# Computational redesign of a three-helix minibinder against a Campylobacterota nucleotidyltransferase domain

## The starting interface

The target was a polymerase nucleotidyl transferase domain-containing protein from Campylobacterota; the chain modelled may be one domain of it. Proteins of this family typically transfer a nucleotide onto a substrate.

Target sequence: MKDLFLLNTLKTLKPLLQKDGFIIDGVFGSYARDENTLQSDVDILYHLDDIFYSKYVGFTGFKKLDEIKKTISDSLGKKIDLAPKNNLSKTAQKYILSEVVYV

The binder was a minibinder of 66 residues.

Starting design: SEELRKRAYEAVLQFLMKRGEKVKEVFEDDETLDKIKKLAAEIMERPDYNNEELEKIIEEEIKKNQ

A model of the two together, with the target as the first chain:
């Protein structure tokens, strides 16, 4: 992956979001394969740890994930898609883990 | 199990995020969210479930509460 702005931005966000139990794992898809265009969404692999589940229940977890998605998107200036590492189909897990660039 | 409940909750959150903010407001009802989480967990216990089946069940429950 050649987009250094994307990598550096995610590395900056990772410790901040980790405090709320949202763990950025890496980037996959067109950005990881260097096939992205100006119109490409950024595909981000993440997982939630027990900090998240202990801090957020009911719709507060939904609101918090939505807020996190917006924070990442605003920081990158790009639309993003979040993929849950611990909740992937077997097919998605196979292809995503084969190409992910970890942060 | 505790892990299945966490995964079901995350699956429901991901589904709701894809549907947008109007659906979010409908699901500020804790009873409805709990019902959806329980249904999702039951489906996810099956070794042969698929994401389309899970999304369909969540969608149907949302429609009942609109």
């Amino acid at each position: 992956m050649k987009d250094l702005f994307l990598l550096n931005t995610l590395k900056t966000l990772k410790p901040l979001l980790q405090k709320d139990g949202f763990i950025i794992d890496g980037v996959f898809g067109s950005y990881a394969r260097d096939e992205n265009t100006l119109q490409s969404d950024v595909d981000i692999l993440y997982h939630l740890d027990d900090i998240f589940y202990s801090k957020y229940v009911g719709f507060t977890g939904f609101k918090k994930l939505d807020e996190i998605k917006k924070t990442i998107s605003d920081s990158l200036g790009k639309k993003i898609d979040l993929a849950p590492k611990n909740n992937l189909s077997k097919t998605a897990q196979k292809y995503i883990l084969s190409e992910v660039v970890y942060v | 199990s505790e892990e299945l409940r966490k995964r079901a909750y995350e699956a429901v959150l991901q589904f709701l995020m894809k549907r947008g903010e109007k659906v979010k407001e409908v699901f500020e009802d804790d009873e409805t969210l709990d019902k959806i989480k329980k249904l999702a967990a039951e489906i996810m216990e099956r070794p042969d479930y698929n994401n389309e089946e899970l999304e369909k069940i969540i969608e149907e429950e949302i429609k009942k509460n609109q």

All structures and all effects on binding described here were computed, not measured in the laboratory.

In the model, helix 1 of the binder carried most of the interface. At its polar end, K6 formed a salt bridge with target D50, R7 hydrogen-bonded to the N87 loop, and E10 hydrogen-bonded to target Y46 and N87. Y9 packed against target Y53 and G58, and its side chain hydrogen-bonded to the backbone of G58 and G61. Further along, L13, L16 and M17 lay on a greasy patch built from target F59, F62 and L65. Helix 2 added K24, F27 and E28 around F59 and F62, and L33 at the start of helix 3 touched G58 and F59.

Each mutant below was built on the working design, meaning the best-ranked design up to that point, and was compared with it.

## Helix 2 and the Y53–G61 segment

The first mutant carried a single swap, K to Y at position 24. This helix 2 lysine lay against target F62. Predicted binding was essentially unchanged, and the working design stayed as it was. Y24 reached both F59 and F62; an aromatic ring suits such neighbours, but here the extra contact brought no clear predicted gain.

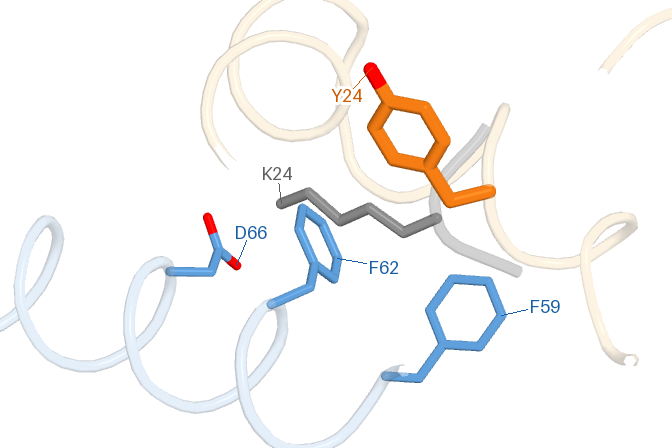
Close-up of K to Y at position 24, with the old side chain in gray, the new one in orange and target residues F59, F62 and D66 in blue. In every panel, a dashed line is a polar contact in that particular model; the text follows the consensus of the predictions, so the two can differ.

Next came Y to L at position 9, in the middle of helix 1, where the tyrosine combined packing on target Y53 and G58 with hydrogen bonds to the backbone of G58 and G61. The mutant ranked far worse and was dropped. The model no longer placed the binder with any confidence, so no new contacts could be read. Leucine is greasy but cannot hydrogen-bond through its side chain, which probably contributed.

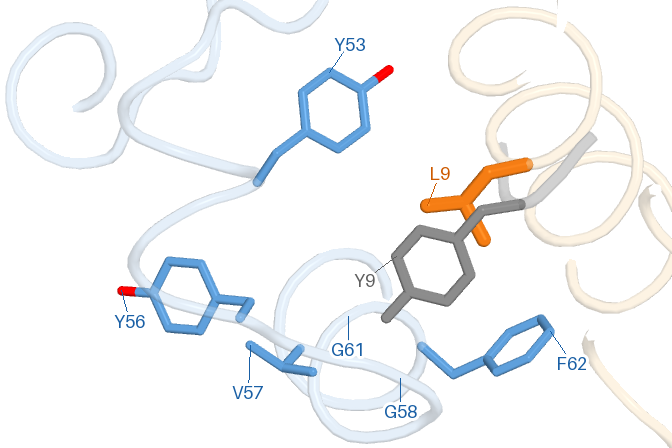
Close-up of Y to L at position 9, with target residues Y53, Y56, V57, G58, G61 and F62.

A double mutant then paired E to D at position 28 with D to M at position 30. E28, on helix 2, packed on target F59, while D30, at the start of helix 3, made only marginal contact with G58. The pair scored far below the working design and was not kept. No reliable placement emerged, and because the swaps were made together, the loss cannot be assigned to either one.

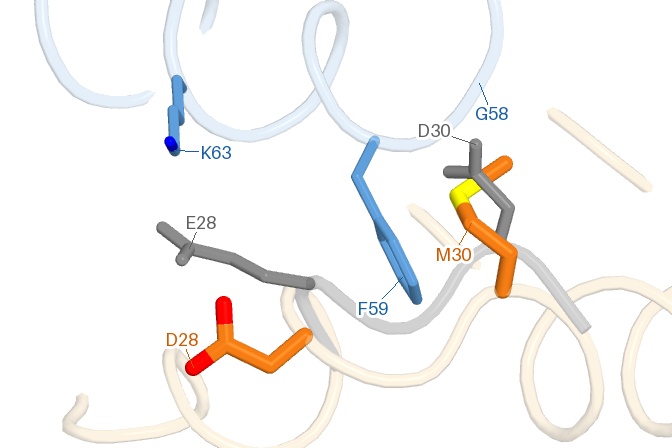
Close-up of D to M at position 30 and E to D at position 28, with target residues G58, F59 and K63.

## E10 and the far half of helix 1

At position 10 the swap was E to Y. The glutamate hydrogen-bonded to target Y46 and N87 and packed on L48 and P84, joining the strand surface to the N87 loop. The modelled interface deteriorated severely, and the swap was discarded. The predicted pose could not be trusted; tyrosine's bulk and its lack of a negative charge both plausibly count against it here.

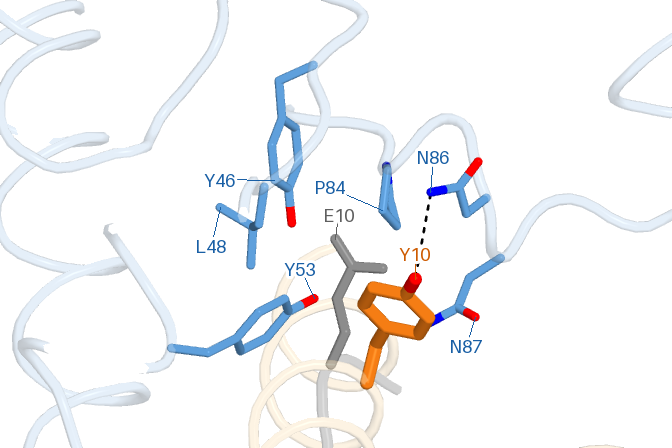
Close-up of E to Y at position 10, with target residues Y46, L48, Y53, P84, N86 and N87.

Two neighbours on helix 1 were then changed together: L to M at position 16 and M to L at position 17. L16 had packed on target F59 and F62, and M17 on F62, L65 and K69. This mutant came out far ahead in the prediction, and both swaps were carried forward. M16 kept the same two phenylalanines, while L17 held F62 and L65 and exchanged K69 for D66. Elsewhere, Q14 no longer packed on Y46. The contacts shifted so little that they do not explain a gain of this size.

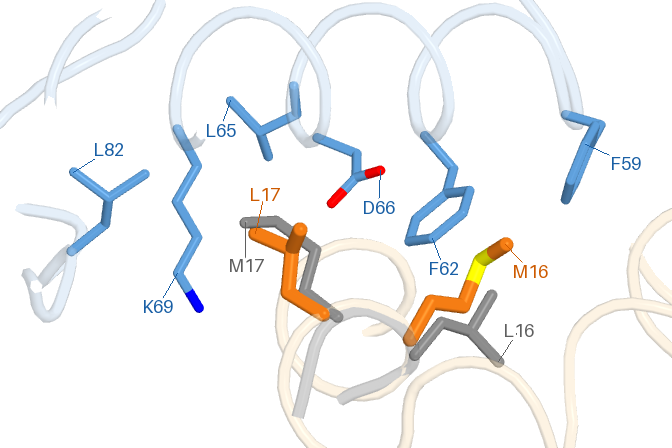
Close-up of M to L at position 17 and L to M at position 16, with target residues F59, F62, L65, D66, K69 and L82.

On this new background, E to K at position 10 was combined with M to A at position 16. E10 now hydrogen-bonded to target Y46 and packed on L48 and P84; M16 covered F59 and F62. Predicted binding was greatly reduced, and the working design was retained. The binder could not be placed confidently. One swap reversed a charge and the other removed most of a greasy side chain; either or both may have been harmful.

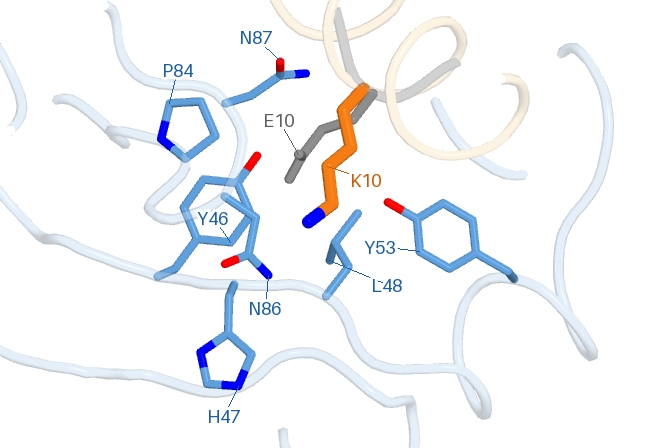
Close-up of E to K at position 10, with the mutant laid onto the earlier design's pose and target residues Y46, H47, L48, Y53, P84, N86 and N87.

## The F59 and F62 cluster and position 13

K to Y at position 24 returned, this time alongside L to F at position 33. In the working design K24 packed on target F59, and L33 on G58. The double mutant ranked better, and Y24 and F33 both joined the working design. Y24 now packed on F59 and F62, and F33 touched F59 as well as G58. Extra aromatic surface against the target's phenylalanines is a reasonable explanation, although the separate share of each swap is unknown.

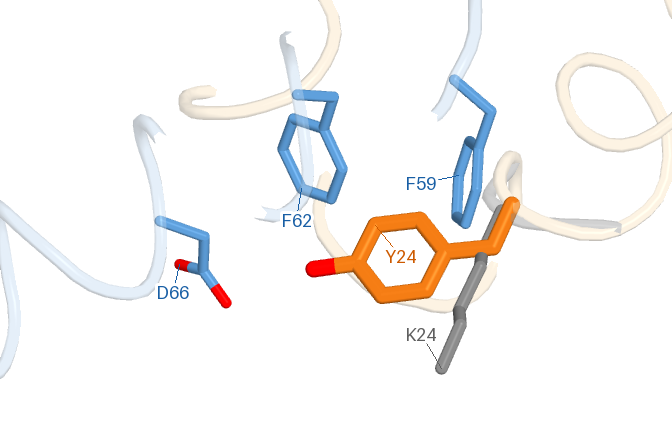
Close-up of K to Y at position 24, with target residues F59, F62 and D66.

The following mutant joined L to I at position 13 with M to K at position 16. L13 sat centrally on helix 1, packed against target F52, G61, F62 and L65, while M16 again covered F59 and F62. The result scored far below the working design, which did not change. There was no dependable pose to examine. Lysine would bring a charge in between two phenylalanines, a likely handicap, but the effect of I13 was not isolated.

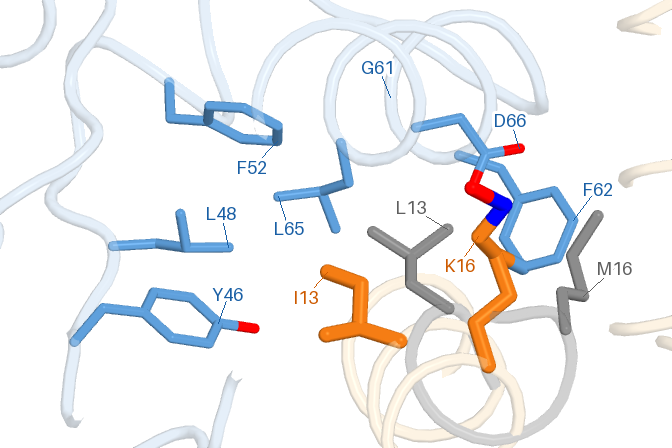
Close-up of L to I at position 13 and M to K at position 16, with target residues Y46, L48, F52, G61, F62, L65 and D66.

R to Y at position 7 and L to M at position 13 were tried next as a pair. R7 made a hydrogen bond from its backbone to target N87 and packed on that residue; L13 had the four greasy contacts just described. In the prediction this mutant fell far behind, and neither swap was kept. The model again failed to settle on a credible placement, which leaves the two effects tangled.

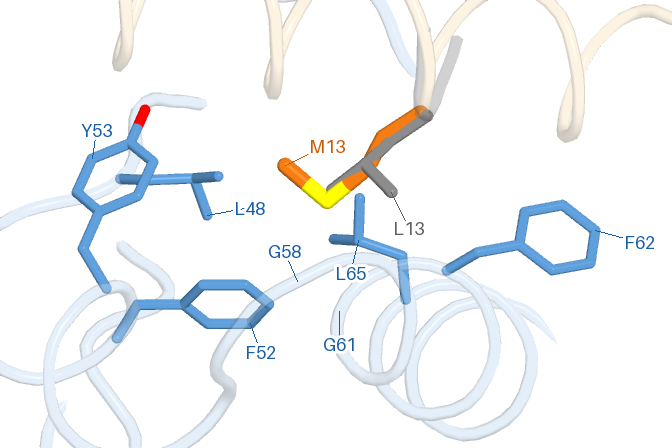
Close-up of L to M at position 13, with target residues L48, F52, Y53, G58, G61, F62 and L65.

Position 13 was then changed alone, from L to Y, putting at stake the same packing on target F52, G61, F62 and L65. Predicted binding was again much reduced, and L13 stayed. No trustworthy pose was returned. Since this was the only swap, the loss belongs to it; the larger, more polar tyrosine was probably a poor substitute in a space that leucine filled.

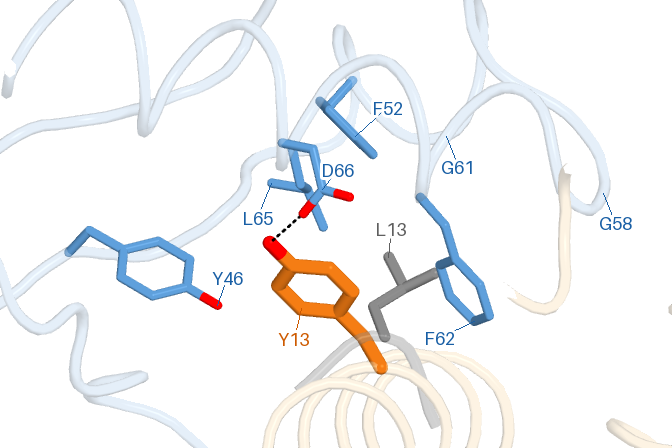
Close-up of L to Y at position 13, with target residues Y46, F52, G58, G61, F62, L65 and D66.

## Y9, R7 and their partners across the interface

Two tyrosines were replaced by acids in one mutant: Y to E at position 9 and Y to E at position 24. Y9 packed on target Y53, V57 and G58 and hydrogen-bonded to the backbone of G58 and G61, and Y24 lay on F59 and F62. The mutant ranked far worse and was set aside. This time the contacts could be read. E9 kept only Y53, whereas E24 still touched both phenylalanines. K6 gained a backbone hydrogen bond to Y53, but L13 lost F52 and F33 lost F59. The shrunken contact at position 9 is the clearest change, though E24 may also have contributed.

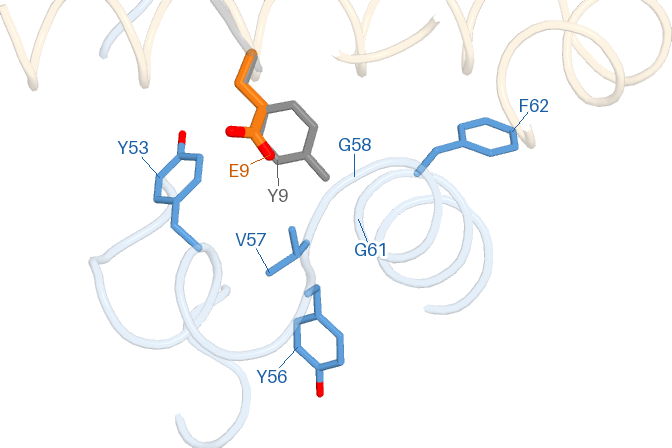
Close-up of Y to E at position 9, with target residues Y53, Y56, V57, G58, G61 and F62.

The next pair was R to G at position 7 and F to I at position 33. R7 held target N87 through its backbone and by packing, and F33 packed on G58 and F59. The modelled interface deteriorated sharply, so both original residues remained. No confident arrangement was found. Glycine has no side chain to pack with, and isoleucine has no aromatic ring, but the data do not say which loss mattered.

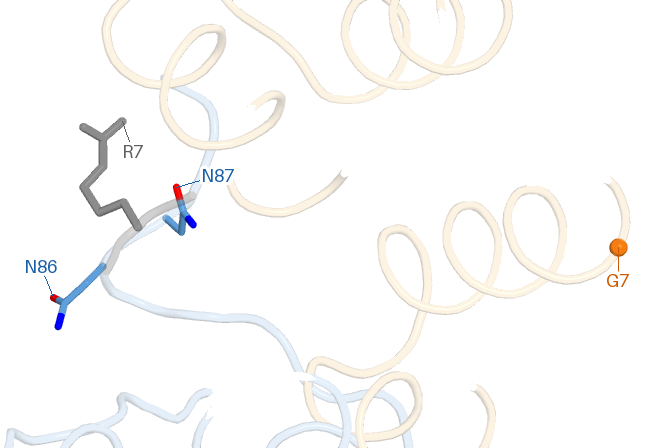
Close-up of R to G at position 7, with the mutant laid onto the earlier design's pose and target residues N86 and N87.

L to M at position 13 was then combined with E to L at position 28. L13 packed on target F52, G61, F62 and L65, and E28 on F59. This mutant, too, scored far below the working design and was rejected. M13 kept all four of its predecessor's contacts, while L28 had no steady contact with the target. The missing touch on F59 may have played a part, but it seems a small change for so large a drop.

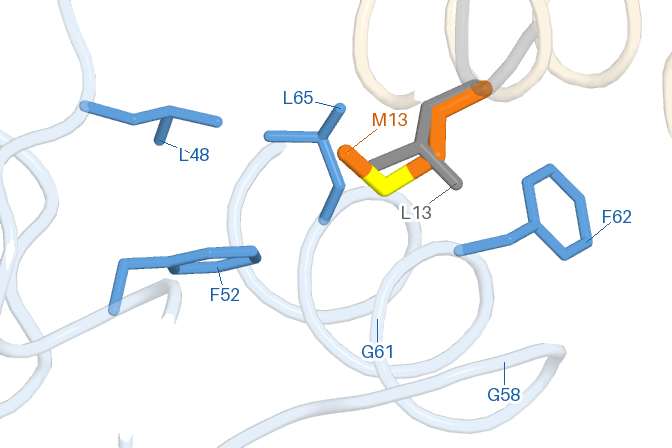
Close-up of L to M at position 13, with target residues L48, F52, G58, G61, F62 and L65.

A further pair set R to T at position 7 beside L to W at position 13. The residues replaced were again the arginine at target N87 and the leucine among F52, G61, F62 and L65. It came out far behind in the prediction, and the working design stood. The pose was not reliable enough to interpret. Tryptophan is much bulkier than leucine and may not have fitted, yet the change at position 7 cannot be excluded as a cause.

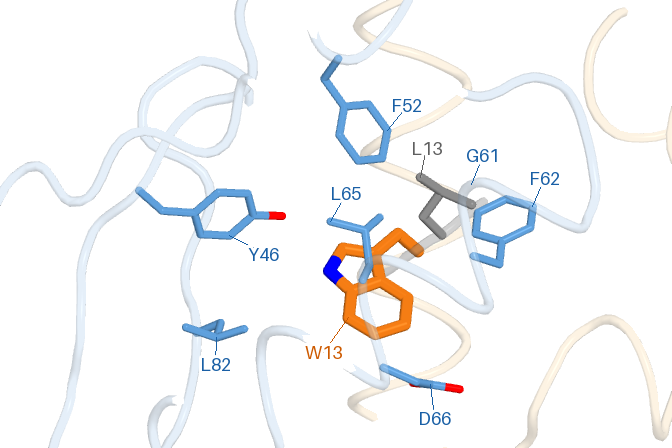
Close-up of L to W at position 13, with target residues Y46, F52, G61, F62, L65, D66 and L82.

## From the N87 loop across to helix 2

Y to I at position 9 was tested by itself, against the tyrosine's packing on target Y53, V57 and G58 and its hydrogen bonds to the backbone of G58 and G61. Predicted binding was far lower, and Y9 was kept. I9 packed only on Y53. D30 picked up a hydrogen bond to the backbone of F59, but R7 stopped packing on N87 and L13 on F52. Isoleucine cannot replace the tyrosine's side-chain hydrogen bonds, which probably explains part of the loss.

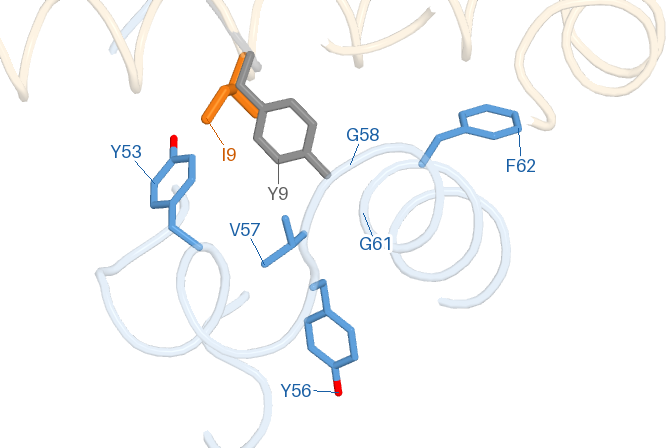
Close-up of Y to I at position 9, with target residues Y53, Y56, V57, G58, G61 and F62.

R to E at position 7 was next joined to Q to L at position 14. R7 had its backbone hydrogen bond to target N87 and packed there, while Q14 hydrogen-bonded to Y46 and packed on P84. This mutant ranked far worse, and neither swap was adopted. E7 preserved both contacts with N87. L14 packed on Y46 and P84 but gave up the hydrogen bond. V23 gained F62 and Y24 gained a hydrogen bond to D66, whereas E28 lost F59. The missing hydrogen bond at Y46 is one possible cause; the reversed charge at position 7 is another.

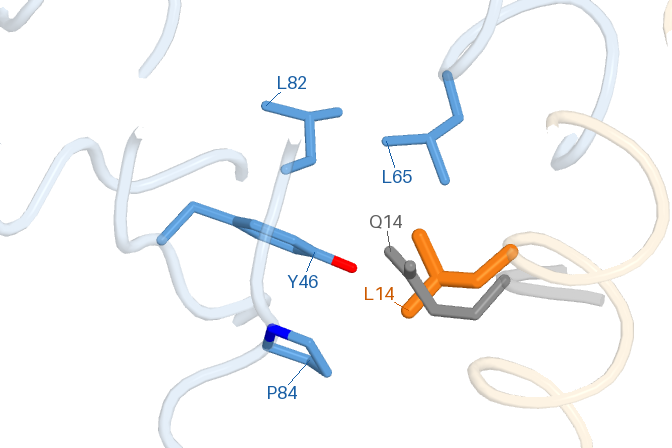
Close-up of Q to L at position 14, with target residues Y46, L65, L82 and P84.

Y to I at position 9 then reappeared together with L to D at position 17. Y9 had the packing and hydrogen bonds already described, and L17 packed on target F62, L65 and D66. The modelled interface worsened greatly, leaving the working design in place. No usable pose resulted. Aspartate would set a negative charge beside greasy residues and the like-charged D66, a probable further burden on top of the loss of Y9.

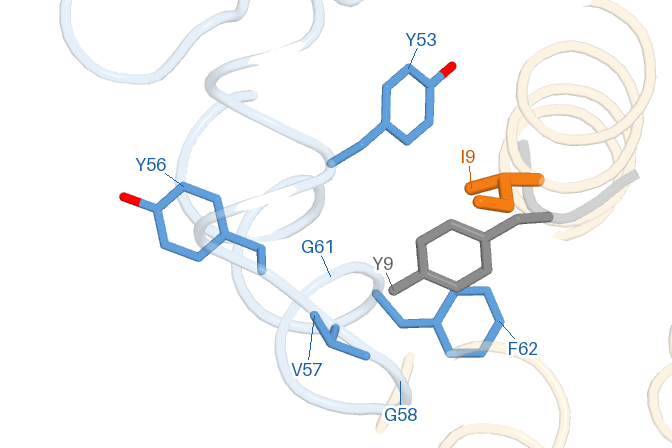
Close-up of Y to I at position 9, with target residues Y53, Y56, V57, G58, G61 and F62.

On helix 2, E to K at position 28 was made alone. The glutamate's one contact was packing on target F59. The mutant scored above the working design, and K28 was carried forward. K28 packed on F59 just as E28 had, so the listed contacts do not account for the improvement.

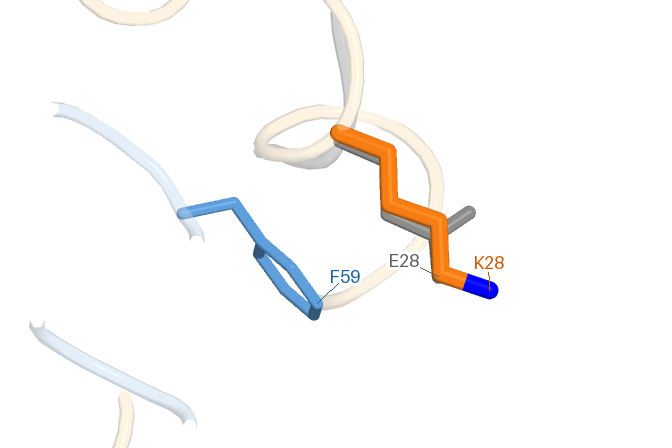
Close-up of E to K at position 28, with target residue F59.

With K28 in place, L to Y at position 13 was examined once more. L13 still packed on target F52, G61, F62 and L65. The mutant ranked far worse, and leucine was retained. As before, the model offered no confident pose, which is consistent with tyrosine being too large or too polar for this site.

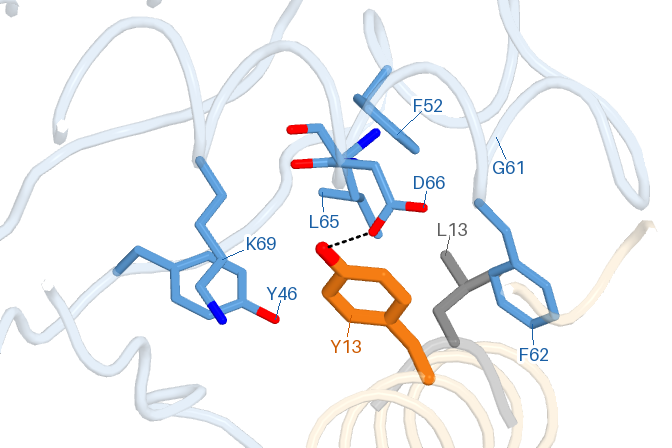
Close-up of L to Y at position 13, with target residues Y46, F52, G61, F62, L65, D66 and K69.

## The final design

The best-ranked design was the one carrying M16, L17, Y24, K28 and F33. It ranked far better than the starting design, and its interface was predicted with confidence.

Final design: SEELRKRAYEAVLQFMLKRGEKVYEVFKDDETFDKIKKLAAEIMERPDYNNEELEKIIEEEIKKNQ

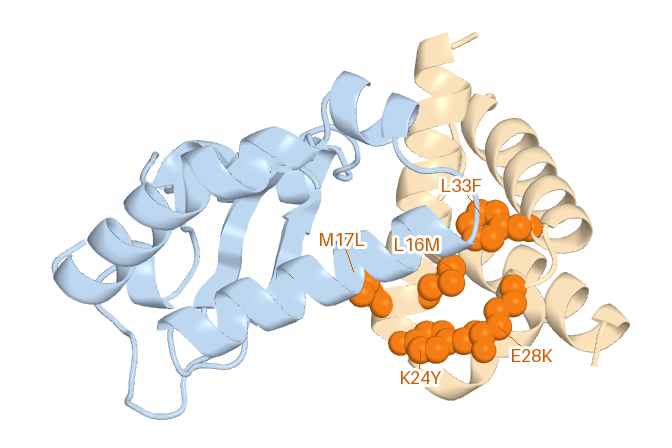
The whole final complex, with the target in pale blue, the binder in pale orange and the side chains that differ from the start as orange spheres.

## What this target wants from a binder

The predictions favored a helix 1 that was polar toward one end and greasy toward the other. Tyrosine at position 9 had the firmest support: leucine and isoleucine each ranked far worse as single swaps, and glutamate failed in a pair. What the site appears to want is a side chain that both packs on target Y53, V57 and G58 and hydrogen-bonds to the backbone of G58 and G61.

Position 13 favored leucine against target F52, G61, F62 and L65. Tyrosine alone failed on two backgrounds. Methionine, isoleucine and tryptophan failed only alongside other swaps, so the case against them is weaker.

At position 10, glutamate was favored beside target Y46, L48 and P84. Tyrosine failed alone, and lysine failed in a pair. K6, opposite D50, was never varied, but its salt bridge lasted into the final design. Changes at R7 and Q14 always came with others, so keeping both residues is prudent rather than proven.

Around target F59, F62 and L65, the predictions favored greasy or aromatic side chains: methionine at 16, leucine at 17, tyrosine at 24 and phenylalanine at 33. These gains came from paired swaps, and tyrosine at 24 made no clear difference alone on the starting design. Alanine or lysine at 16 and aspartate at 17 are best avoided, although none was tested singly. Position 28, at the edge of F59, favored lysine over glutamate, for reasons the contacts do not reveal.

Finally, keeping the contacts was not enough. Several mutants that retained much of their packing still ranked far worse, so a contact list is best read as a guide to this interface and not as a verdict.